Interviewer: The target is an RNA-binding protein from Chitinilyticum.

Target sequence: MQIMITNLPSDASAESVTRLLHEELGLGAAHDITMAPGLGERVAALFSLDASDAAVHALIDKLNGYHWQGRTLGASHASMFKE

Starting minibinder: SMMDRFKRDLKKAKSPEEAMKVVNEFGKELEKYVEENKNSGNPAKIKYMILYAEYIKLKAVKALKKLSQ

Folding the sequences together gives this model.
Amino acid sequence: MQIMITNLPSDASAESVTRLLHEELGLGAAHDITMAPGLGERVAALFSLDASDAAVHALIDKLNGYHWQGRTLGASHASMFKE
Amino acid sequence: SMMDRFKRDLKKAKSPEEAMKVVNEFGKELEKYVEENKNSGNPAKIKYMILYAEYIKLKAVKALKKLSQ
């Protein structure tokens, strides 16, 4: 399952996002983290997680509105972009 | 529509580099659309268009990294 995190701070890196996922959120199974500049001064990340649909949905709900390093994050399941 | 053209241009892209160019051009168009429609546009549609563009850029970056290995 692929998940996108949006509105990350401009200095976010694969390393800092990995620490967020693994250490702060306890998602040691999160892997394949890719970073790219978003619209404006924001950064976005894409990662993979092998988990149940319910666990992924709960994670996305937690990440949407999550305050991290001075920003309020957004999250989306990659399945919303199938078309 | 703007989204339909974006999707069509993505299908024509033959490389991750071309896909990145298409995404960046769409981003410029989208910024202009948002400014022109800030009082009359559909916020949910605009949000989806932004998220979709960000997703495609991430996939293009991932593909470029794979080619450089």
């Amino acid at each position: 399952m692929q998940i996108m995190i949006t509105n990350l701070p401009s200095d976010a890196s694969a390393e800092s996002v990995t620490r967020l996922l693994h250490e702060e959120l306890g998602l040691g199974a999160a892997h394949d983290i890719t970073m790219a500049p978003g619209l404006g001064e924001r950064v976005a990340a894409l990662f993979s997680l092998d988990a149940s649909d319910a666990a992924v949905h709960a994670l996305i709900d937690k990440l949407n509105g999550y305050h991290w390093q001075g920003r309020t994050l957004g999250a989306s399941h990659a399945s919303m972009f199938k078309e | 529509s703007m989204m339909d053209r974006f999707k069509r241009d993505l299908k024509k892209a033959k490389s991750p580099e071309e896909a990145m160019k298409v995404v960046n051009e769409f981003g410029k168009e989208l910024e202009k659309y948002v400014e022109e429609n800030k009082n009359s546009g559909n916020p949910a549609k605009i949000k989806y268009m932004i998220l979709y563009a960000e997703y495609i850029k991430l996939k293009a970056v991932k593909a470029l990294k794979k080619l450089s290995q």

Designer: All structures and binding changes here are computed, not measured.

Interviewer: What does L58F do? The binder's Leu58, on helix 3, nestles among target Met4, Thr34 to Ala36, and Ala44 to Leu46.

Designer: It is predicted to be severely damaging. No reliable bound arrangement emerges, but leucine probably fits this largely nonpolar patch too closely to leave room for a rigid ring.

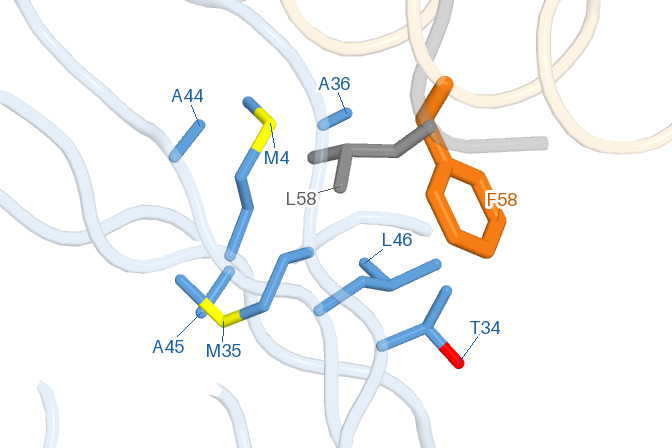
L58F with target Met4, Thr34 to Ala36 and Ala44 to Leu46, showing the old side chain in gray, the new in orange and target residues in blue. Throughout, dashed lines are the polar contacts of just the one model drawn; a bond that most other predictions lack is treated as absent in the text.

Interviewer: And K7R, on helix 1, where the lysine just grazes target Glu83?

Designer: Predicted binding is about the same, so the parent, our best design so far, stays. Arginine makes no lasting target contact, suggesting that little depends on which positive side chain sits here.

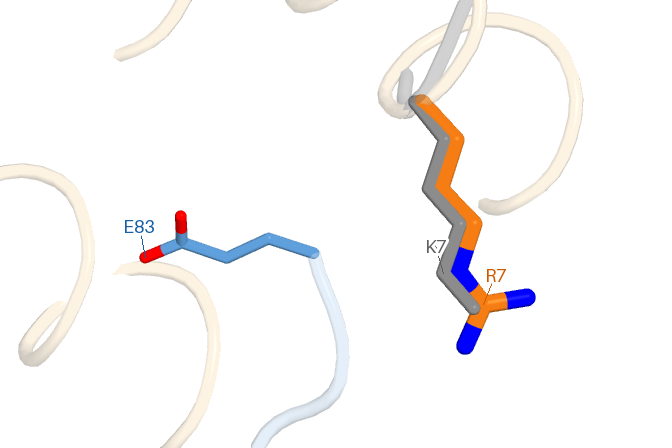
K7R beside target Glu83.

Interviewer: Binder Tyr55, on helix 3, lies against target Met4, Leu46, Ala78 and Phe81. What happens with Y55Q?

Designer: Predicted binding is far weaker, and the binder cannot be placed with confidence. Glutamine likely lacks the broad ring surface needed to cover those hydrophobic residues.

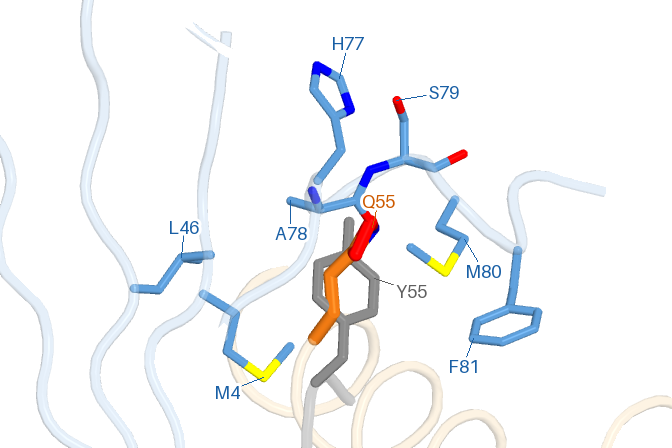
Y55Q with target residues including Met4, Leu46, Ala78 and Phe81.

Interviewer: K59E reverses a charge on the same helix, where the lysine only brushes target Leu46. How does it fare?

Designer: It is predicted to be tolerated, without displacing the parent. Glutamate forms a hydrogen bond to target Gln2, which may do little more than replace bonds to water.

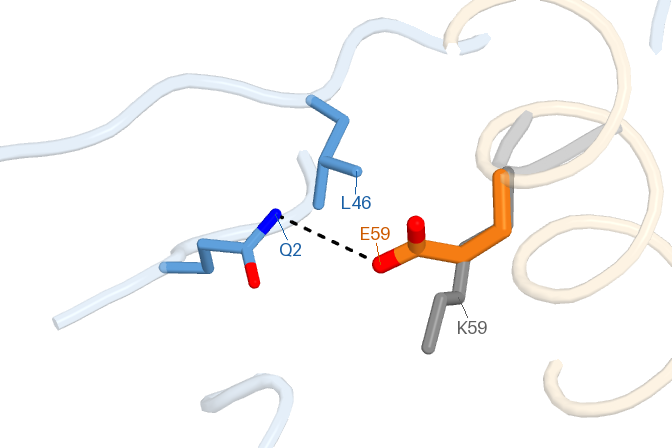
K59E with target Gln2 and Leu46.

Interviewer: What about N24D? That asparagine, on helix 2, has no persistent contact with the target.

Designer: Predicted binding is essentially unchanged, and the parent stays. Aspartate doesn't engage the target either, so its charge is probably too distant to matter.

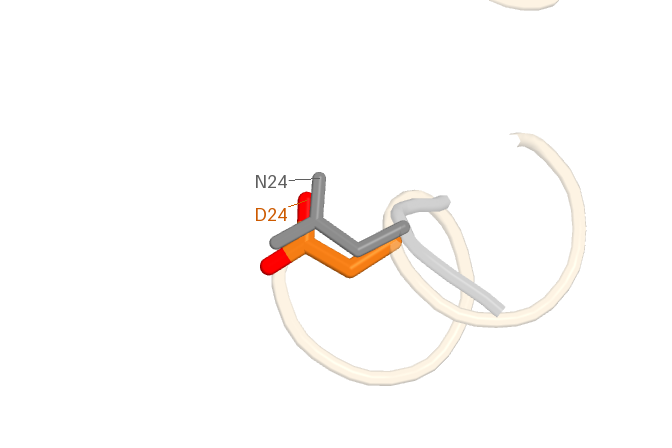
N24D, with no target residue near enough to draw.

Interviewer: Binder Tyr48, on helix 3, touches target Met80 and Phe81 and hydrogen-bonds to the Met80 backbone. What does Y48K do?

Designer: The change is predicted to be damaging. Lysine holds none of those contacts, presumably because a flexible, charged chain is a poor substitute for a ring against nonpolar groups.

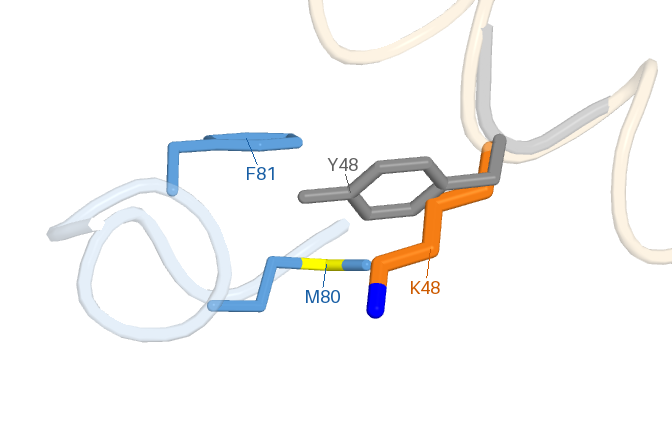
Y48K with target Met80 and Phe81.

Interviewer: And Y48I, offering those same target residues a hydrophobic side chain?

Designer: Predicted binding is much weaker than the parent's, with no dependable complex to inspect. Hydrophobicity alone seems insufficient; both variants suggest that tyrosine's flat shape and reach matter.

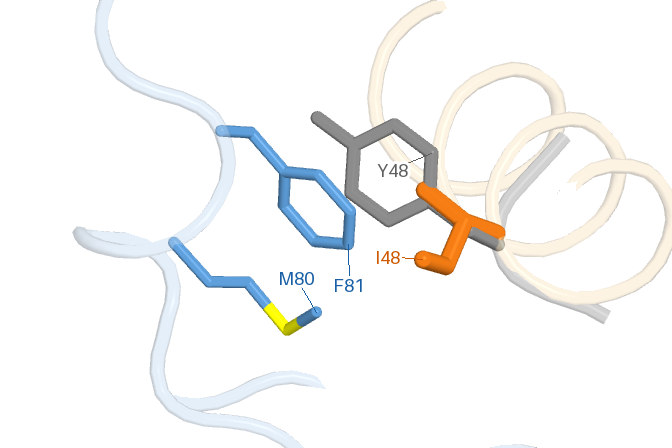
Y48I with target Met80 and Phe81.

Interviewer: Back to binder Lys59 and its glancing contact with target Leu46. What about K59Y?

Designer: This variant has weaker predicted binding. Tyrosine finds no stable partner on the target. Since lysine and glutamate fare alike, the site may prefer flexible, charged residues, though the contacts don't explain the loss.

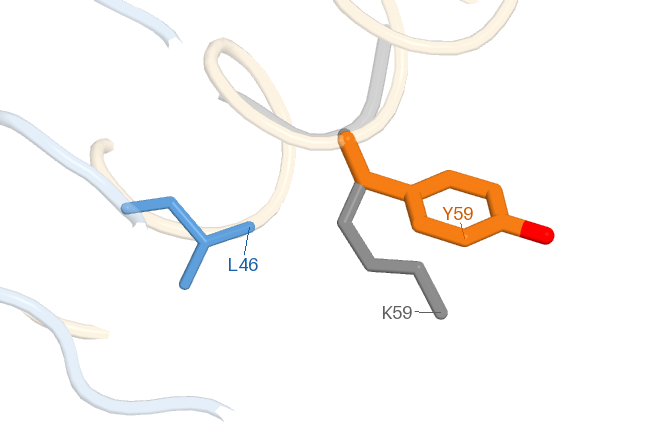
K59Y beside target Leu46.

Interviewer: Further along helix 3, Val61 rests against target Thr34. How does V61E turn out?

Designer: It is predicted to be damaging, although glutamate still touches Thr34. One possible cost is partly shielding a charge from water without giving it a partner.

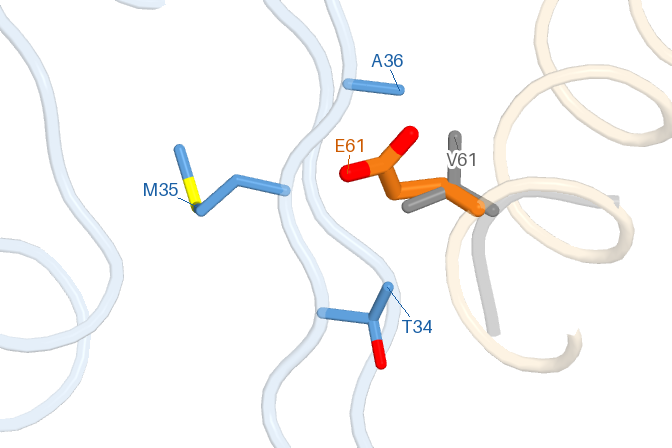
V61E with target Thr34, Met35 and Ala36.

Interviewer: Binder Glu54, also on helix 3, meets target Gly38 and hydrogen-bonds to the Leu39 backbone. What comes of E54Y?

Designer: Predicted binding is weaker. Tyrosine keeps that bond and touches target Met4, Thr6, Gly38, Leu39 and Ala44, but binder Tyr55 loses its contact with Met4. The new ring may gain its contacts at an important neighbor's expense.

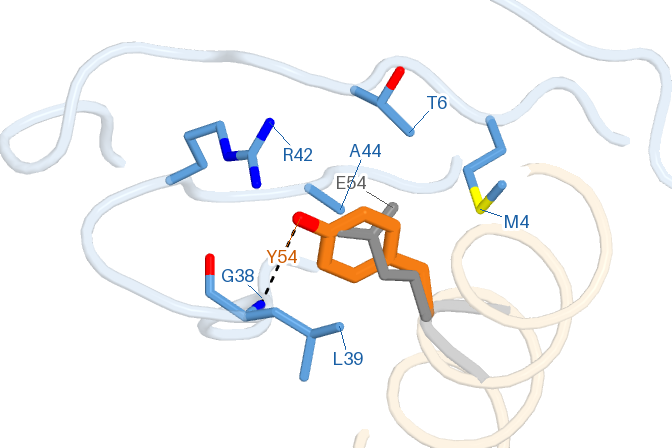
E54Y with target Met4, Thr6, Gly38, Leu39, Arg42 and Ala44.

Interviewer: Y55H puts a different ring where tyrosine covers target Met4, Leu46, Ala78 and Phe81. What is the effect?

Designer: A damaging one is predicted, though less severe than with glutamine. Histidine retains the other contacts but misses Leu46. A smaller, more polar ring apparently does only part of tyrosine's job.

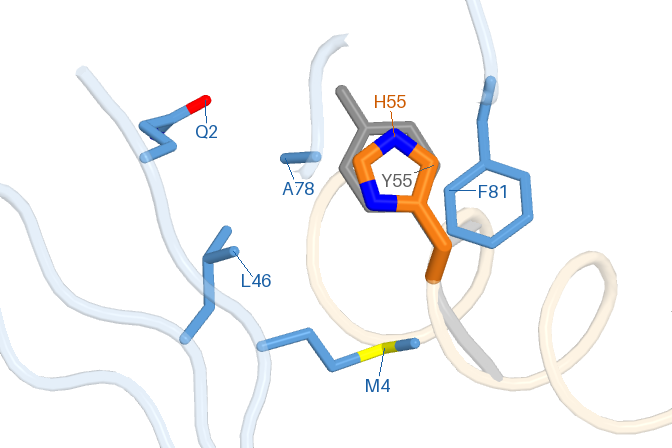
Y55H with target Gln2, Met4, Leu46, Ala78 and Phe81.

Interviewer: Binder Leu51, on helix 3, leans on target Met4 and Phe81. What about L51E?

Designer: It is predicted to be tolerated, and the starting design remains the parent. Glutamate keeps both contacts and hydrogen-bonds to target Ser76. Meanwhile, binder Glu54 gains contact with target Ala44, and binder Tyr48 stops resting against target Met80. Gains and costs may cancel.

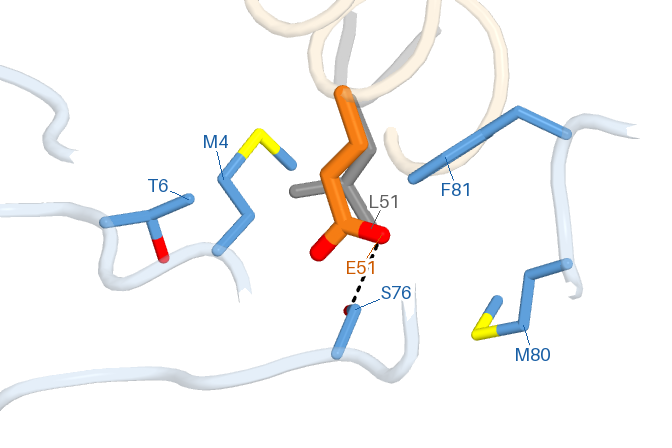
L51E with target Met4, Thr6, Ser76, Met80 and Phe81.

Interviewer: And L51D, replacing that same leucine beside target Met4 and Phe81?

Designer: Predicted binding is stronger, and this variant becomes the parent. Aspartate keeps both contacts, with the same shifts at binder Glu54 and Tyr48 but no bond to target Ser76. The shorter acid may fit more easily, but the contacts don't explain its advantage.

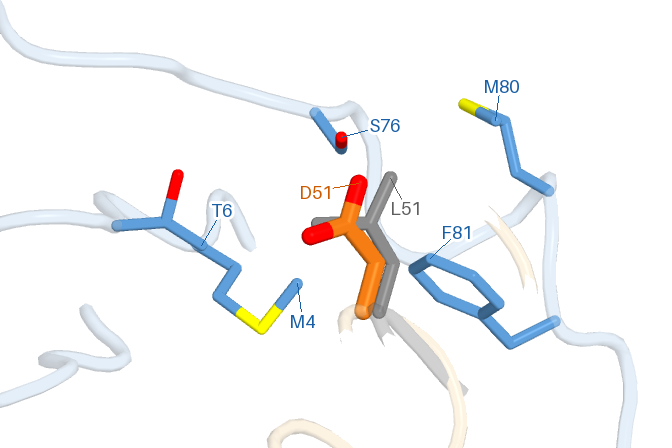
L51D with target Met4, Thr6, Ser76, Met80 and Phe81.

Interviewer: With Asp51 in the binder, what does A53W do? That helix 3 alanine has no consistent target contact.

Designer: It is predicted to be highly advantageous, and joins L51D in the parent. Tryptophan reaches target Gly38 and Leu39. Binder Val34, on helix 2, now also meets Leu39, and binder Lys7 settles against target Glu83. The broad ring probably covers the backbone exposed at glycine while helping enclose the leucine.

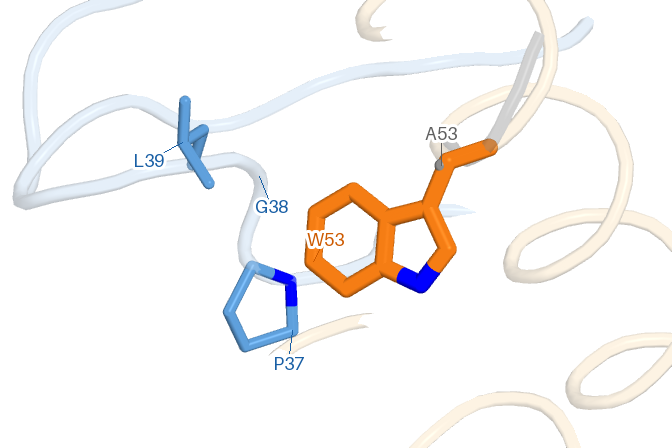
A53W with target Pro37, Gly38 and Leu39.

Interviewer: In this parent, Lys57 on helix 3 lies along target Ala36 and Pro37, hydrogen-bonding to the proline's backbone. How does K57Q compare?

Designer: Predicted binding is weaker, so lysine stays. Glutamine preserves the bond and the Ala36 contact but no longer lies against Pro37. Lysine's longer hydrocarbon stem may suit the proline better.

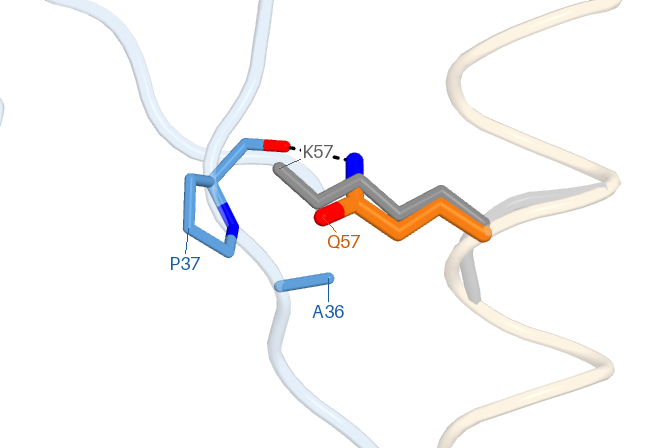
K57Q with target Ala36 and Pro37.

Interviewer: What about E54Q? The parent's glutamate touches target Gly38 and Ala44 and bonds to the Leu39 backbone.

Designer: The change is predicted to be tolerated, but is not carried forward. Glutamine touches target Met4 and Ala44 and bonds to the Pro37 backbone instead, while binder Val34 loses target Leu39. Taken with the tyrosine variant, this suggests size matters more here than charge.

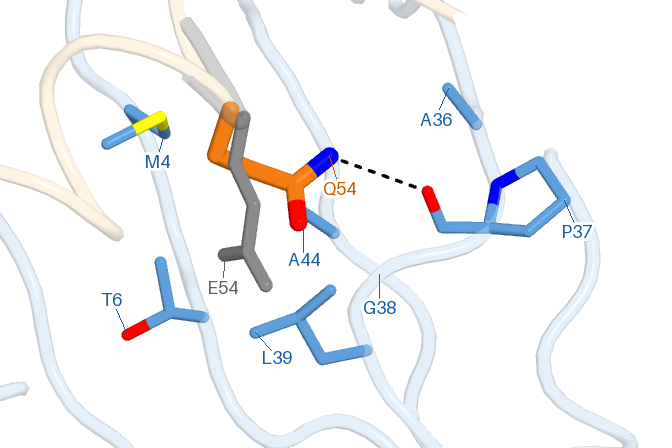
E54Q with target residues including Met4, Pro37, Gly38, Leu39 and Ala44.

Interviewer: Which design is best overall?

Designer: The one carrying L51D and A53W, whose predicted binding is far stronger than the starting design's.

Final sequence: SMMDRFKRDLKKAKSPEEAMKVVNEFGKELEKYVEENKNSGNPAKIKYMIDYWEYIKLKAVKALKKLSQ

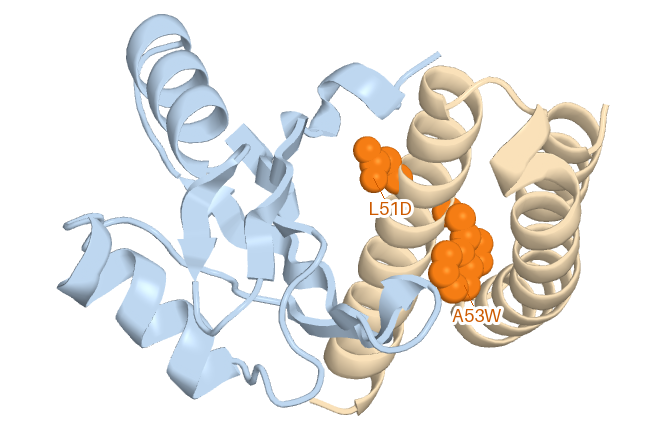
The final complex, with the target pale blue, the binder pale orange and the L51D and A53W side chains as orange spheres.

Interviewer: What does this target want from a binder?

Designer: The predictions favor an interface carried by helix 3. Binder Leu58 fills the patch around target Met4, Ala36 and Ala44, while binder Tyr55 spans target Met4, Leu46, Ala78 and Phe81, and binder Tyr48 also meets Phe81. Binder Trp53 covers target Gly38 and Leu39, with helix 2 helping surround the leucine.

Around that core, the binder does best with a short acid at 51, glutamate or glutamine at 54 and lysine at 57 to bond with the target backbone, and valine at 61. The predictions argue against a ring at 58, smaller polar residues at 55, lysine or isoleucine at 48, tyrosine at 54 or 59, glutamine at 57 and glutamate at 61. They favor added bulk where it reaches target surface without disturbing its neighbors' contacts.